Designing a nanobody against a Pseudomonas DUF1311 protein

Our target is a DUF1311 domain-containing protein from Pseudomonas.

Target sequence: MMALSGFTNERIPIVYRKASLILCLSCLPFLSQAADYDIKKYCAKVSESVGGSAQIELGCRDLEADAKAEIPAKNASPKILKYCDQVAKSVGGSYQILGGCIDQELEAQAQLDK

Starting nanobody sequence: QVQLVESGGGLVQAGGSLRLSCAASGFTSSNLIMAWYRQAPGKEREWVAAIYSSNSRTRYADSVKGRFTISRDNAKNTVYLQMNSLKPEDTAVYYCNVTEFLFSGTASEYWGQGTQVTVSA

Here is the predicted structure of the unmutated complex.
Amino acid sequence: MMALSGFTNERIPIVYRKASLILCLSCLPFLSQAADYDIKKYCAKVSESVGGSAQIELGCRDLEADAKAEIPAKNASPKILKYCDQVAKSVGGSYQILGGCIDQELEAQAQLDK
Amino acid sequence: QVQLVESGGGLVQAGGSLRLSCAASGFTSSNLIMAWYRQAPGKEREWVAAIYSSNSRTRYADSVKGRFTISRDNAKNTVYLQMNSLKPEDTAVYYCNVTEFLFSGTASEYWGQGTQVTVSA
């Protein structure tokens, strides 16, 4: 039996890697990736920009939730998503900004394809 | 130039109805919340109702729920407040309010001049 540095590591890393991969195979590969913004944090910041209003904060959250729900139907390419994610993150992560950016990029791409 | 033009206030008997209008123009963003607030003499301004640009979702203060209906005409960018079953406690100056959500990640808030609603017993 050959010991490496006072412990046996030959099976443990492989077994743990397989067990981890097996346990994670039930996780859907489309888990919220780049567009997992903190709506509560963003809308608190927006509300502060007008002097702190609970009604504005609540309305912001509703608009953000609505925009988030609309993102998949836009069918944006990975390139557009990556660019617009950067734009949305520049203001703290906003689905309204993400969705608006995607719409503008899709319109511009359509004009370029003419 | 943002402009808010309110109308429809007046004197009405308790149990009666009024419809307020607010014509809004000059916004650069389509992400708007249009709302009504009111202020009775000697009281703080209070929120009454709101309608959202994206899907016309509505919200109401508990004190008016079931009696007031907020709506809008998307083509005219005009918001309405239909007030039914009016009570003397509804007497106030009613203000149109618009919040514009900007690409900068901030908001701008605009107020009308107000319209008086008086509900007599």

All structures and binding effects here are computed rather than measured, and may be mistaken.

Introduce Thr99→Ile into the binder and what you get is a predicted decline in binding. Thr99, in the CDR3 loop, rests against the target's Ile56. Isoleucine might seem a natural partner, but this design cannot be placed reliably on the target, so the cause is unclear. The starting design remains the running best.

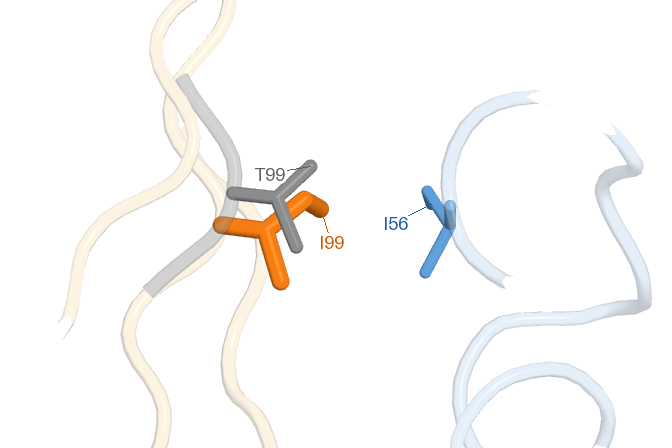
Thr99→Ile beside target Ile56, with the old side chain gray, the new one orange and target residues blue. Dashes in these pictures mark polar contacts in a single prediction; the text follows the consensus of the predictions, so the two can differ.

Predicted binding after Asn55→Arg is better than that of the running best. This CDR2 position gives up a hydrogen bond to the target's Asp66 and gains no lasting contact. Perhaps positive charge simply suits the acidic surface nearby. We carry Arg55 forward.

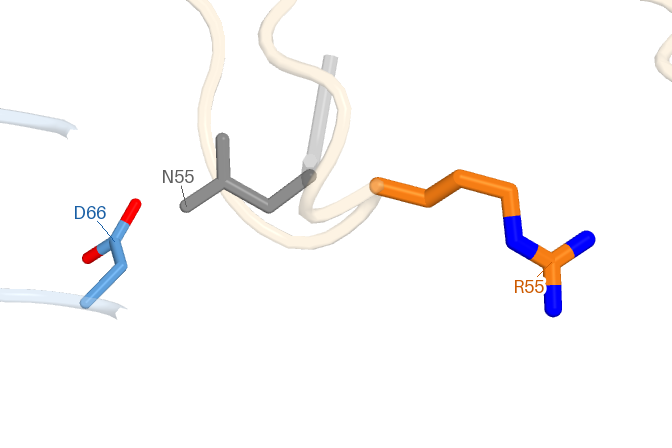
Asn55→Arg beside target Asp66.

Tyr52→Arg + Ser104→Leu, compared with the running best, produces far looser predicted binding. In CDR2, Tyr52 lies against the target's Gly59, Asp62 and Leu63 and hydrogen-bonds to Asp62, while Ser104 in CDR3 grazes target Val91. The edited design finds no dependable binding position, and either edit could be responsible.

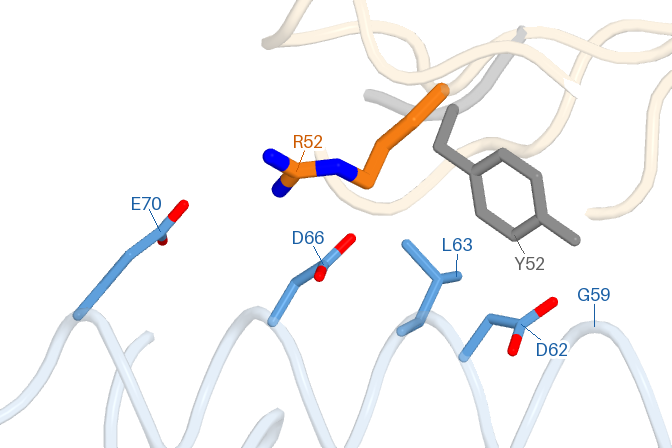
Tyr52→Arg, overlaid on the earlier pose, with target Gly59, Asp62, Leu63, Asp66 and Glu70.

Introducing Ser53→Thr + Phe103→Asp + Ser104→Thr raises the binder's predicted affinity. In CDR3, phenylalanine's packing against target Ile97 and Gly100 gives way to an aspartate that only brushes Val91 and Ile97. Neither threonine makes much contact, although the binder's Arg59 now leans on target Leu58. No single edit can take the credit, and we keep all three.

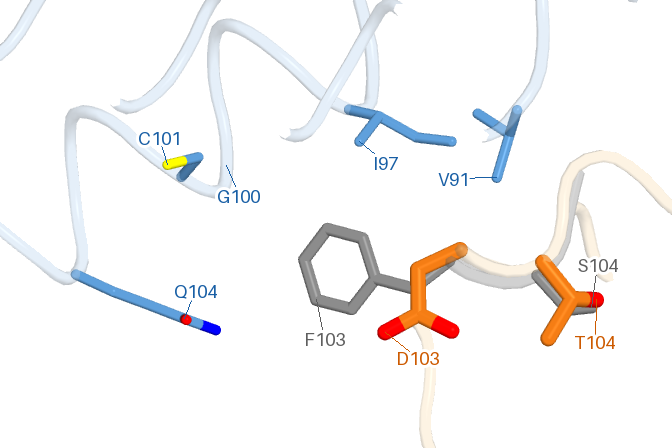
Phe103→Asp + Ser104→Thr with target Val91, Ile97, Gly100, Cys101 and Gln104.

Swapping in Arg59→Leu + Phe101→Ser + Gly105→Tyr is expected to leave a much weaker binder. No convincing complex emerges. Leucine cannot keep Arg59's salt bridge to target Asp62, and serine is a poor substitute for Phe101's ring against target Val46, Ile56, Cys60 and Leu63. Either loss, or crowding by the new tyrosine, could explain it.

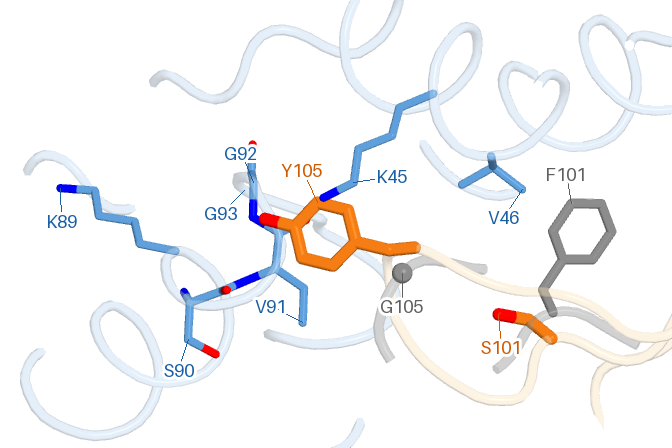
Phe101→Ser + Gly105→Tyr, overlaid on the earlier pose, with target residues including Lys45, Val46 and Val91.

With Asp103→Gly, predicted affinity falls sharply relative to the running best. Both residues merely skim the target's Val91 and Ile97, so the contacts don't explain the drop. Glycine may make CDR3 too flexible.

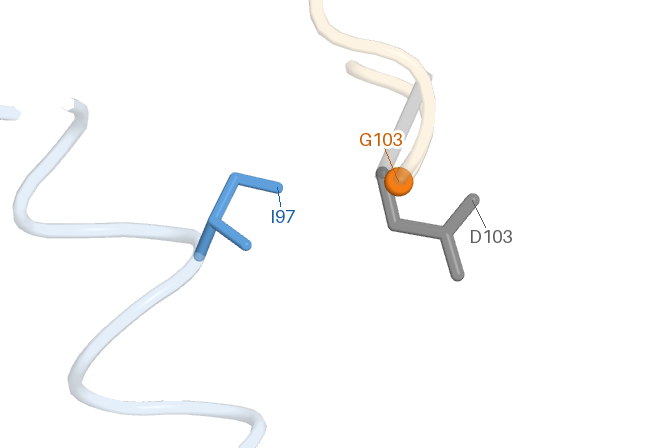
Asp103→Gly beside target Ile97.

Introduce Asn31→Tyr + Ile33→His and you get a steep decline in modelled binding. Both sit in CDR1. Tyr31 keeps the contact with target Gln96 and adds a hydrogen bond to its backbone, but His33 loses isoleucine's close fit against target Gly59 and Leu63. That lost hydrophobic packing is the likelier cause.

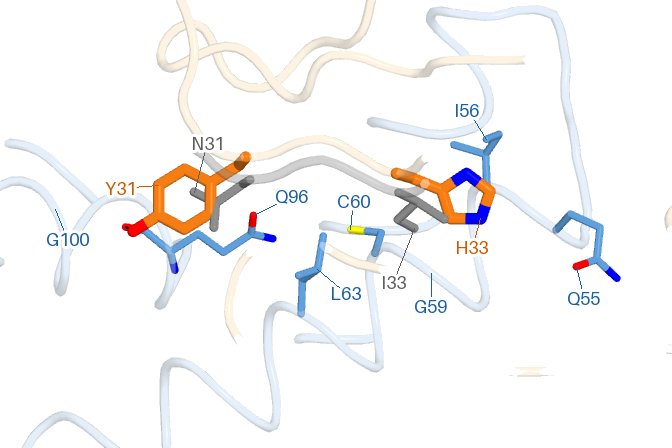
Asn31→Tyr + Ile33→His with target residues including Gly59, Leu63 and Gln96.

Computed binding after Ile33→Ser + Ala107→Thr is far worse than that of the running best. Serine removes most of the side chain that meets target Gly59 and Leu63, and threonine adds bulk where the CDR3 backbone hydrogen-bonds to target Ser49. The resulting pose is uncertain, and we cannot separate the two effects.

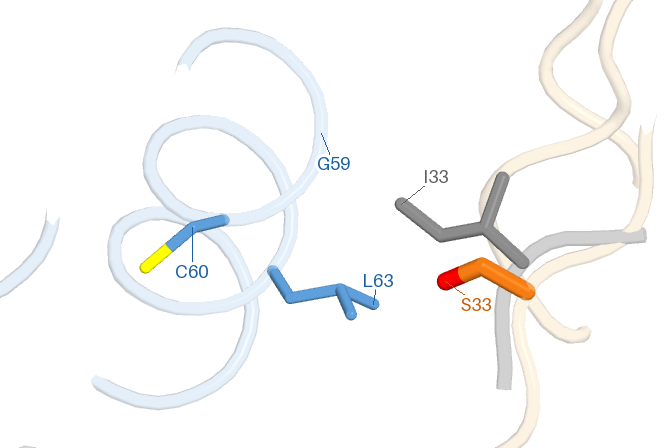
Ile33→Ser, overlaid on the earlier pose, with target Gly59, Cys60 and Leu63.

Arg57→Gln + Gly105→Glu + Glu109→Asp produces much looser predicted binding than the running best. Neutral glutamine cannot replace Arg57's salt bridge from CDR2 to target Asp66. In CDR3, Gly105 skirts the target's Tyr42, Lys45 and Val46, perhaps leaving little room for glutamate, and Glu109 only just reaches target Ile56. With no trustworthy pose for this design, the blame stays unsettled.

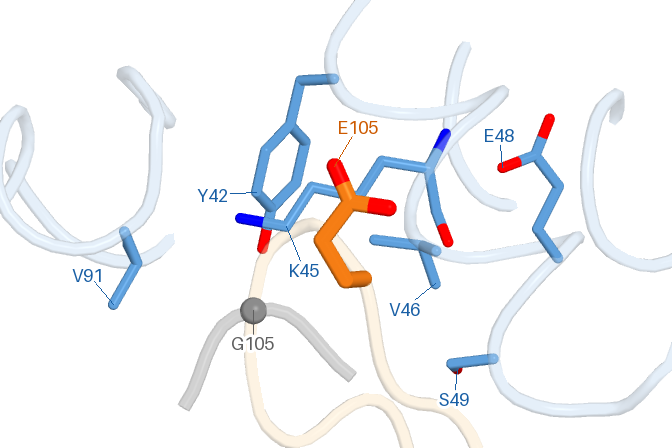
Gly105→Glu, overlaid on the earlier pose, with target residues including Tyr42, Lys45, Val46 and Glu48.

Introducing Tyr52→Thr + Ser56→Gly greatly raises predicted affinity. Thr52 keeps only tyrosine's contact with target Leu63, and binder position 56 has no lasting partner before or after. The binder's Ile33 trades target Leu63 for Ile56, its Ala107 gains target Val50, and its Thr106 leaves target Ser49. A slimmer CDR2 may let the whole nanobody settle differently. Both edits join the running best.

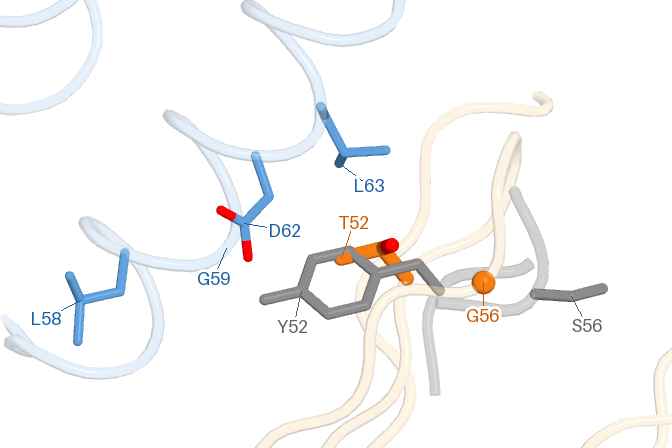
Tyr52→Thr + Ser56→Gly with target Leu58, Gly59, Asp62 and Leu63.

Swapping in Ile33→Ser + Glu109→Asp is predicted to leave a weaker binder. Isoleucine's packing against target Ile56 and Gly59 dwindles to a light touch on Gly59, while binder position 109 stays marginal. The binder's Arg57 also loses a salt bridge to target Asp62. Despite some new contacts elsewhere, the missing hydrophobic bulk probably matters.

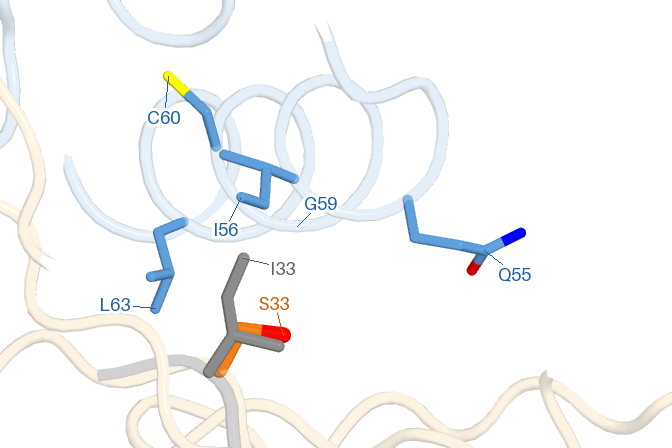
Ile33→Ser with target Gln55, Ile56, Gly59, Cys60 and Leu63.

With Ser54→Gly, computed affinity roughly matches the running best. CDR2 loses a hydrogen bond to target Glu70, while the binder's Glu109 gains contact with target Val50. That bond appears dispensable, but with no clear gain, Ser54 stays.

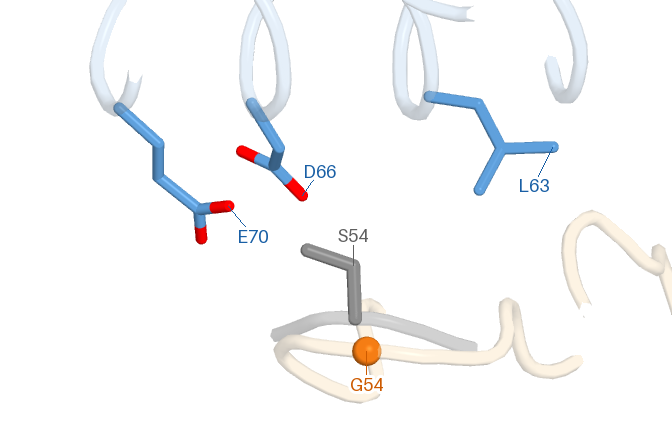
Ser54→Gly with target Leu63, Asp66 and Glu70.

Introduce Leu32→Phe + Arg59→Trp and predicted binding declines steeply. Binder position 32 hardly meets the target either way. Tryptophan covers target Leu58, Gly59 and Asp62 but forfeits the salt bridge to Asp62, and the binder's Arg57 loses its bridge to target Asp66. New hydrogen bonds elsewhere apparently cannot make up for those charge pairs.

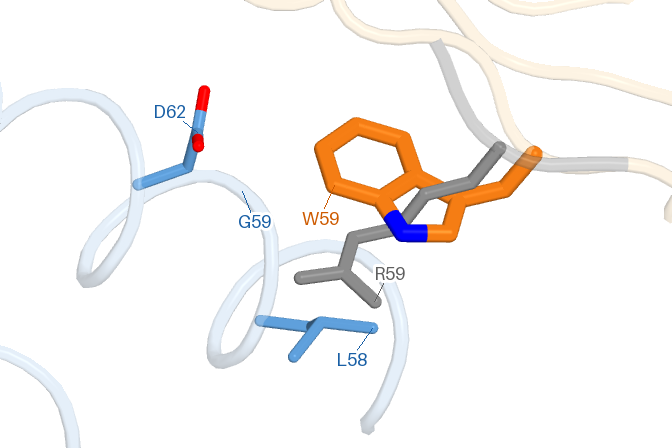
Arg59→Trp with target Leu58, Gly59 and Asp62.

Modelled binding after Asn31→Gly + Thr53→Arg + Ser54→Lys is worse than that of the running best. Lys54 forms a salt bridge with target Glu70, but Gly31 loosens the contact with target Gln96, Arg53 finds no regular partner, and the binder's Ala107 slips off target Val50. An added charge pair is no guarantee of improvement.

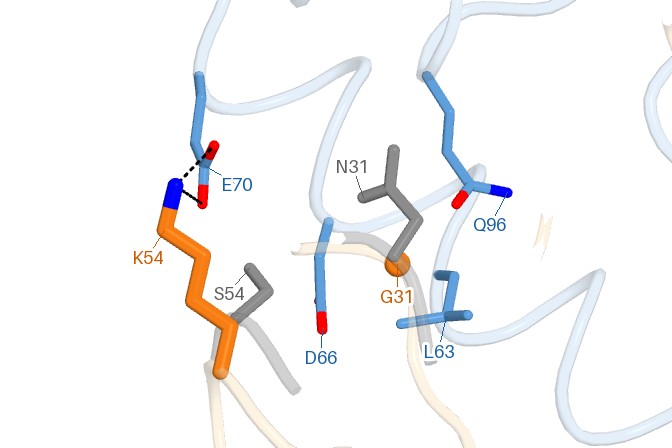
Asn31→Gly + Ser54→Lys with target Leu63, Asp66, Glu70 and Gln96.

Thr53→Lys, compared with the running best, produces far looser computed binding. Threonine only grazes target Leu63, and lysine holds on to nothing. The harm may be indirect, since the binder's Ile33 and Ala107 lose their packing against target Ile56 and Val50, respectively.

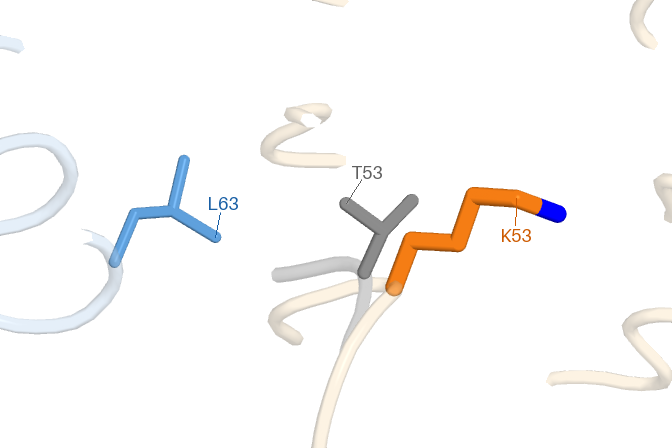
Thr53→Lys beside target Leu63.

Introducing Ile33→Pro + Arg57→Lys + Gly105→Asn greatly lowers predicted affinity, with no reliable placement on the target. Proline may distort CDR1 where it meets target Ile56 and Gly59. Lysine keeps the charge but may not span target Asp62 and Asp66 as arginine does, and asparagine could crowd CDR3's approach.

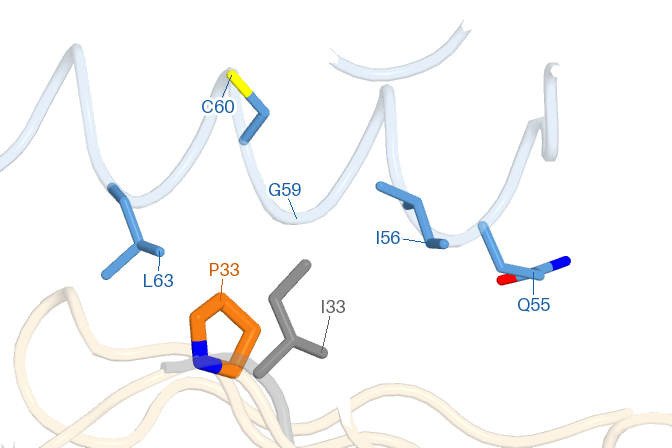
Ile33→Pro, overlaid on the earlier pose, with target Gln55, Ile56, Gly59, Cys60 and Leu63.

Swapping in Thr52→Glu is expected to leave a far weaker binder. Glutamate still reaches target Leu63 but brings negative charge close to target Asp66, so repulsion is a likely cause. Packing against the target's Val50, Ile56 and Leu58 suffers too.

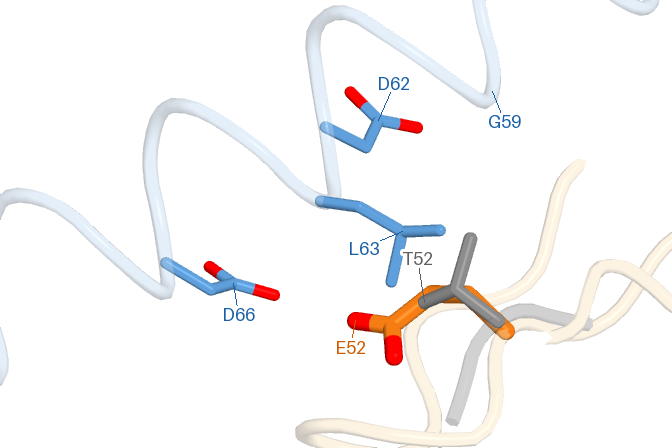
Thr52→Glu with target Gly59, Asp62, Leu63 and Asp66.

With Ser54→His, predicted affinity is about level with the running best. Histidine brushes target Leu63 and drops the hydrogen bond to target Glu70, and the binder's Arg57 loses its bridge to target Asp62. Position 54 again looks tolerant, and we keep serine.

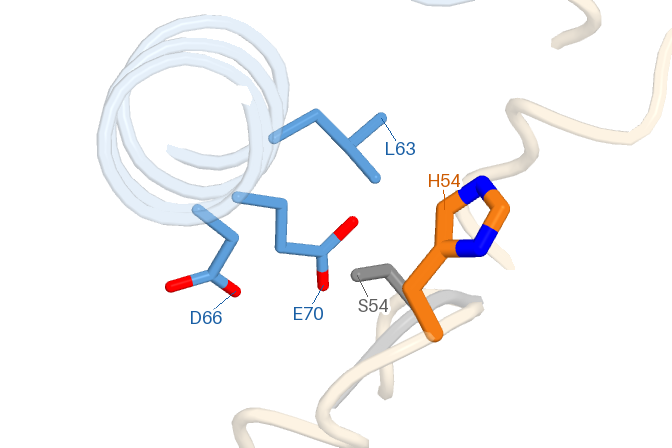
Ser54→His with target Leu63, Asp66 and Glu70.

The best design overall carries Tyr52→Thr + Ser53→Thr + Asn55→Arg + Ser56→Gly + Phe103→Asp + Ser104→Thr. It is predicted to bind far better than the start, with a confidently modelled interface.

Final sequence: QVQLVESGGGLVQAGGSLRLSCAASGFTSSNLIMAWYRQAPGKEREWVAAITTSRGRTRYADSVKGRFTISRDNAKNTVYLQMNSLKPEDTAVYYCNVTEFLDTGTASEYWGQGTQVTVSA

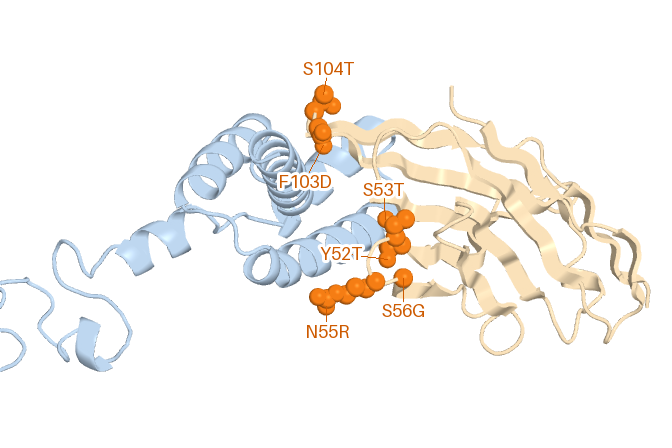
The final complex, with the target pale blue, the binder pale orange and side chains that differ from the start as orange spheres.

So what does this target want? The predictions favor arginines facing its acidic helix: binder Arg59 pairs with target Asp62, Arg57 with Asp62 and Asp66, and, in the final complex, Arg55 with Glu70. They also favor keeping its nonpolar surface covered. The binder's Ile33, Thr99 and aromatic Phe101 gather around target Ile56, its small Ala107 meets target Val50, and its Trp47 and Asn31 rest on target Gln55 and Gln96.

At binder position 52, small, neutral threonine against target Leu63 fares best, in company with Gly56. Position 54 accepts glycine or histidine about as well as serine. The predictions argue against glutamate at 52, lysine at 53, isoleucine at 99 and glycine at 103. They also disfavor every design that replaces the binder's Ile33, Arg57, Arg59, Phe101 or Gly105, although that evidence comes only from combined edits.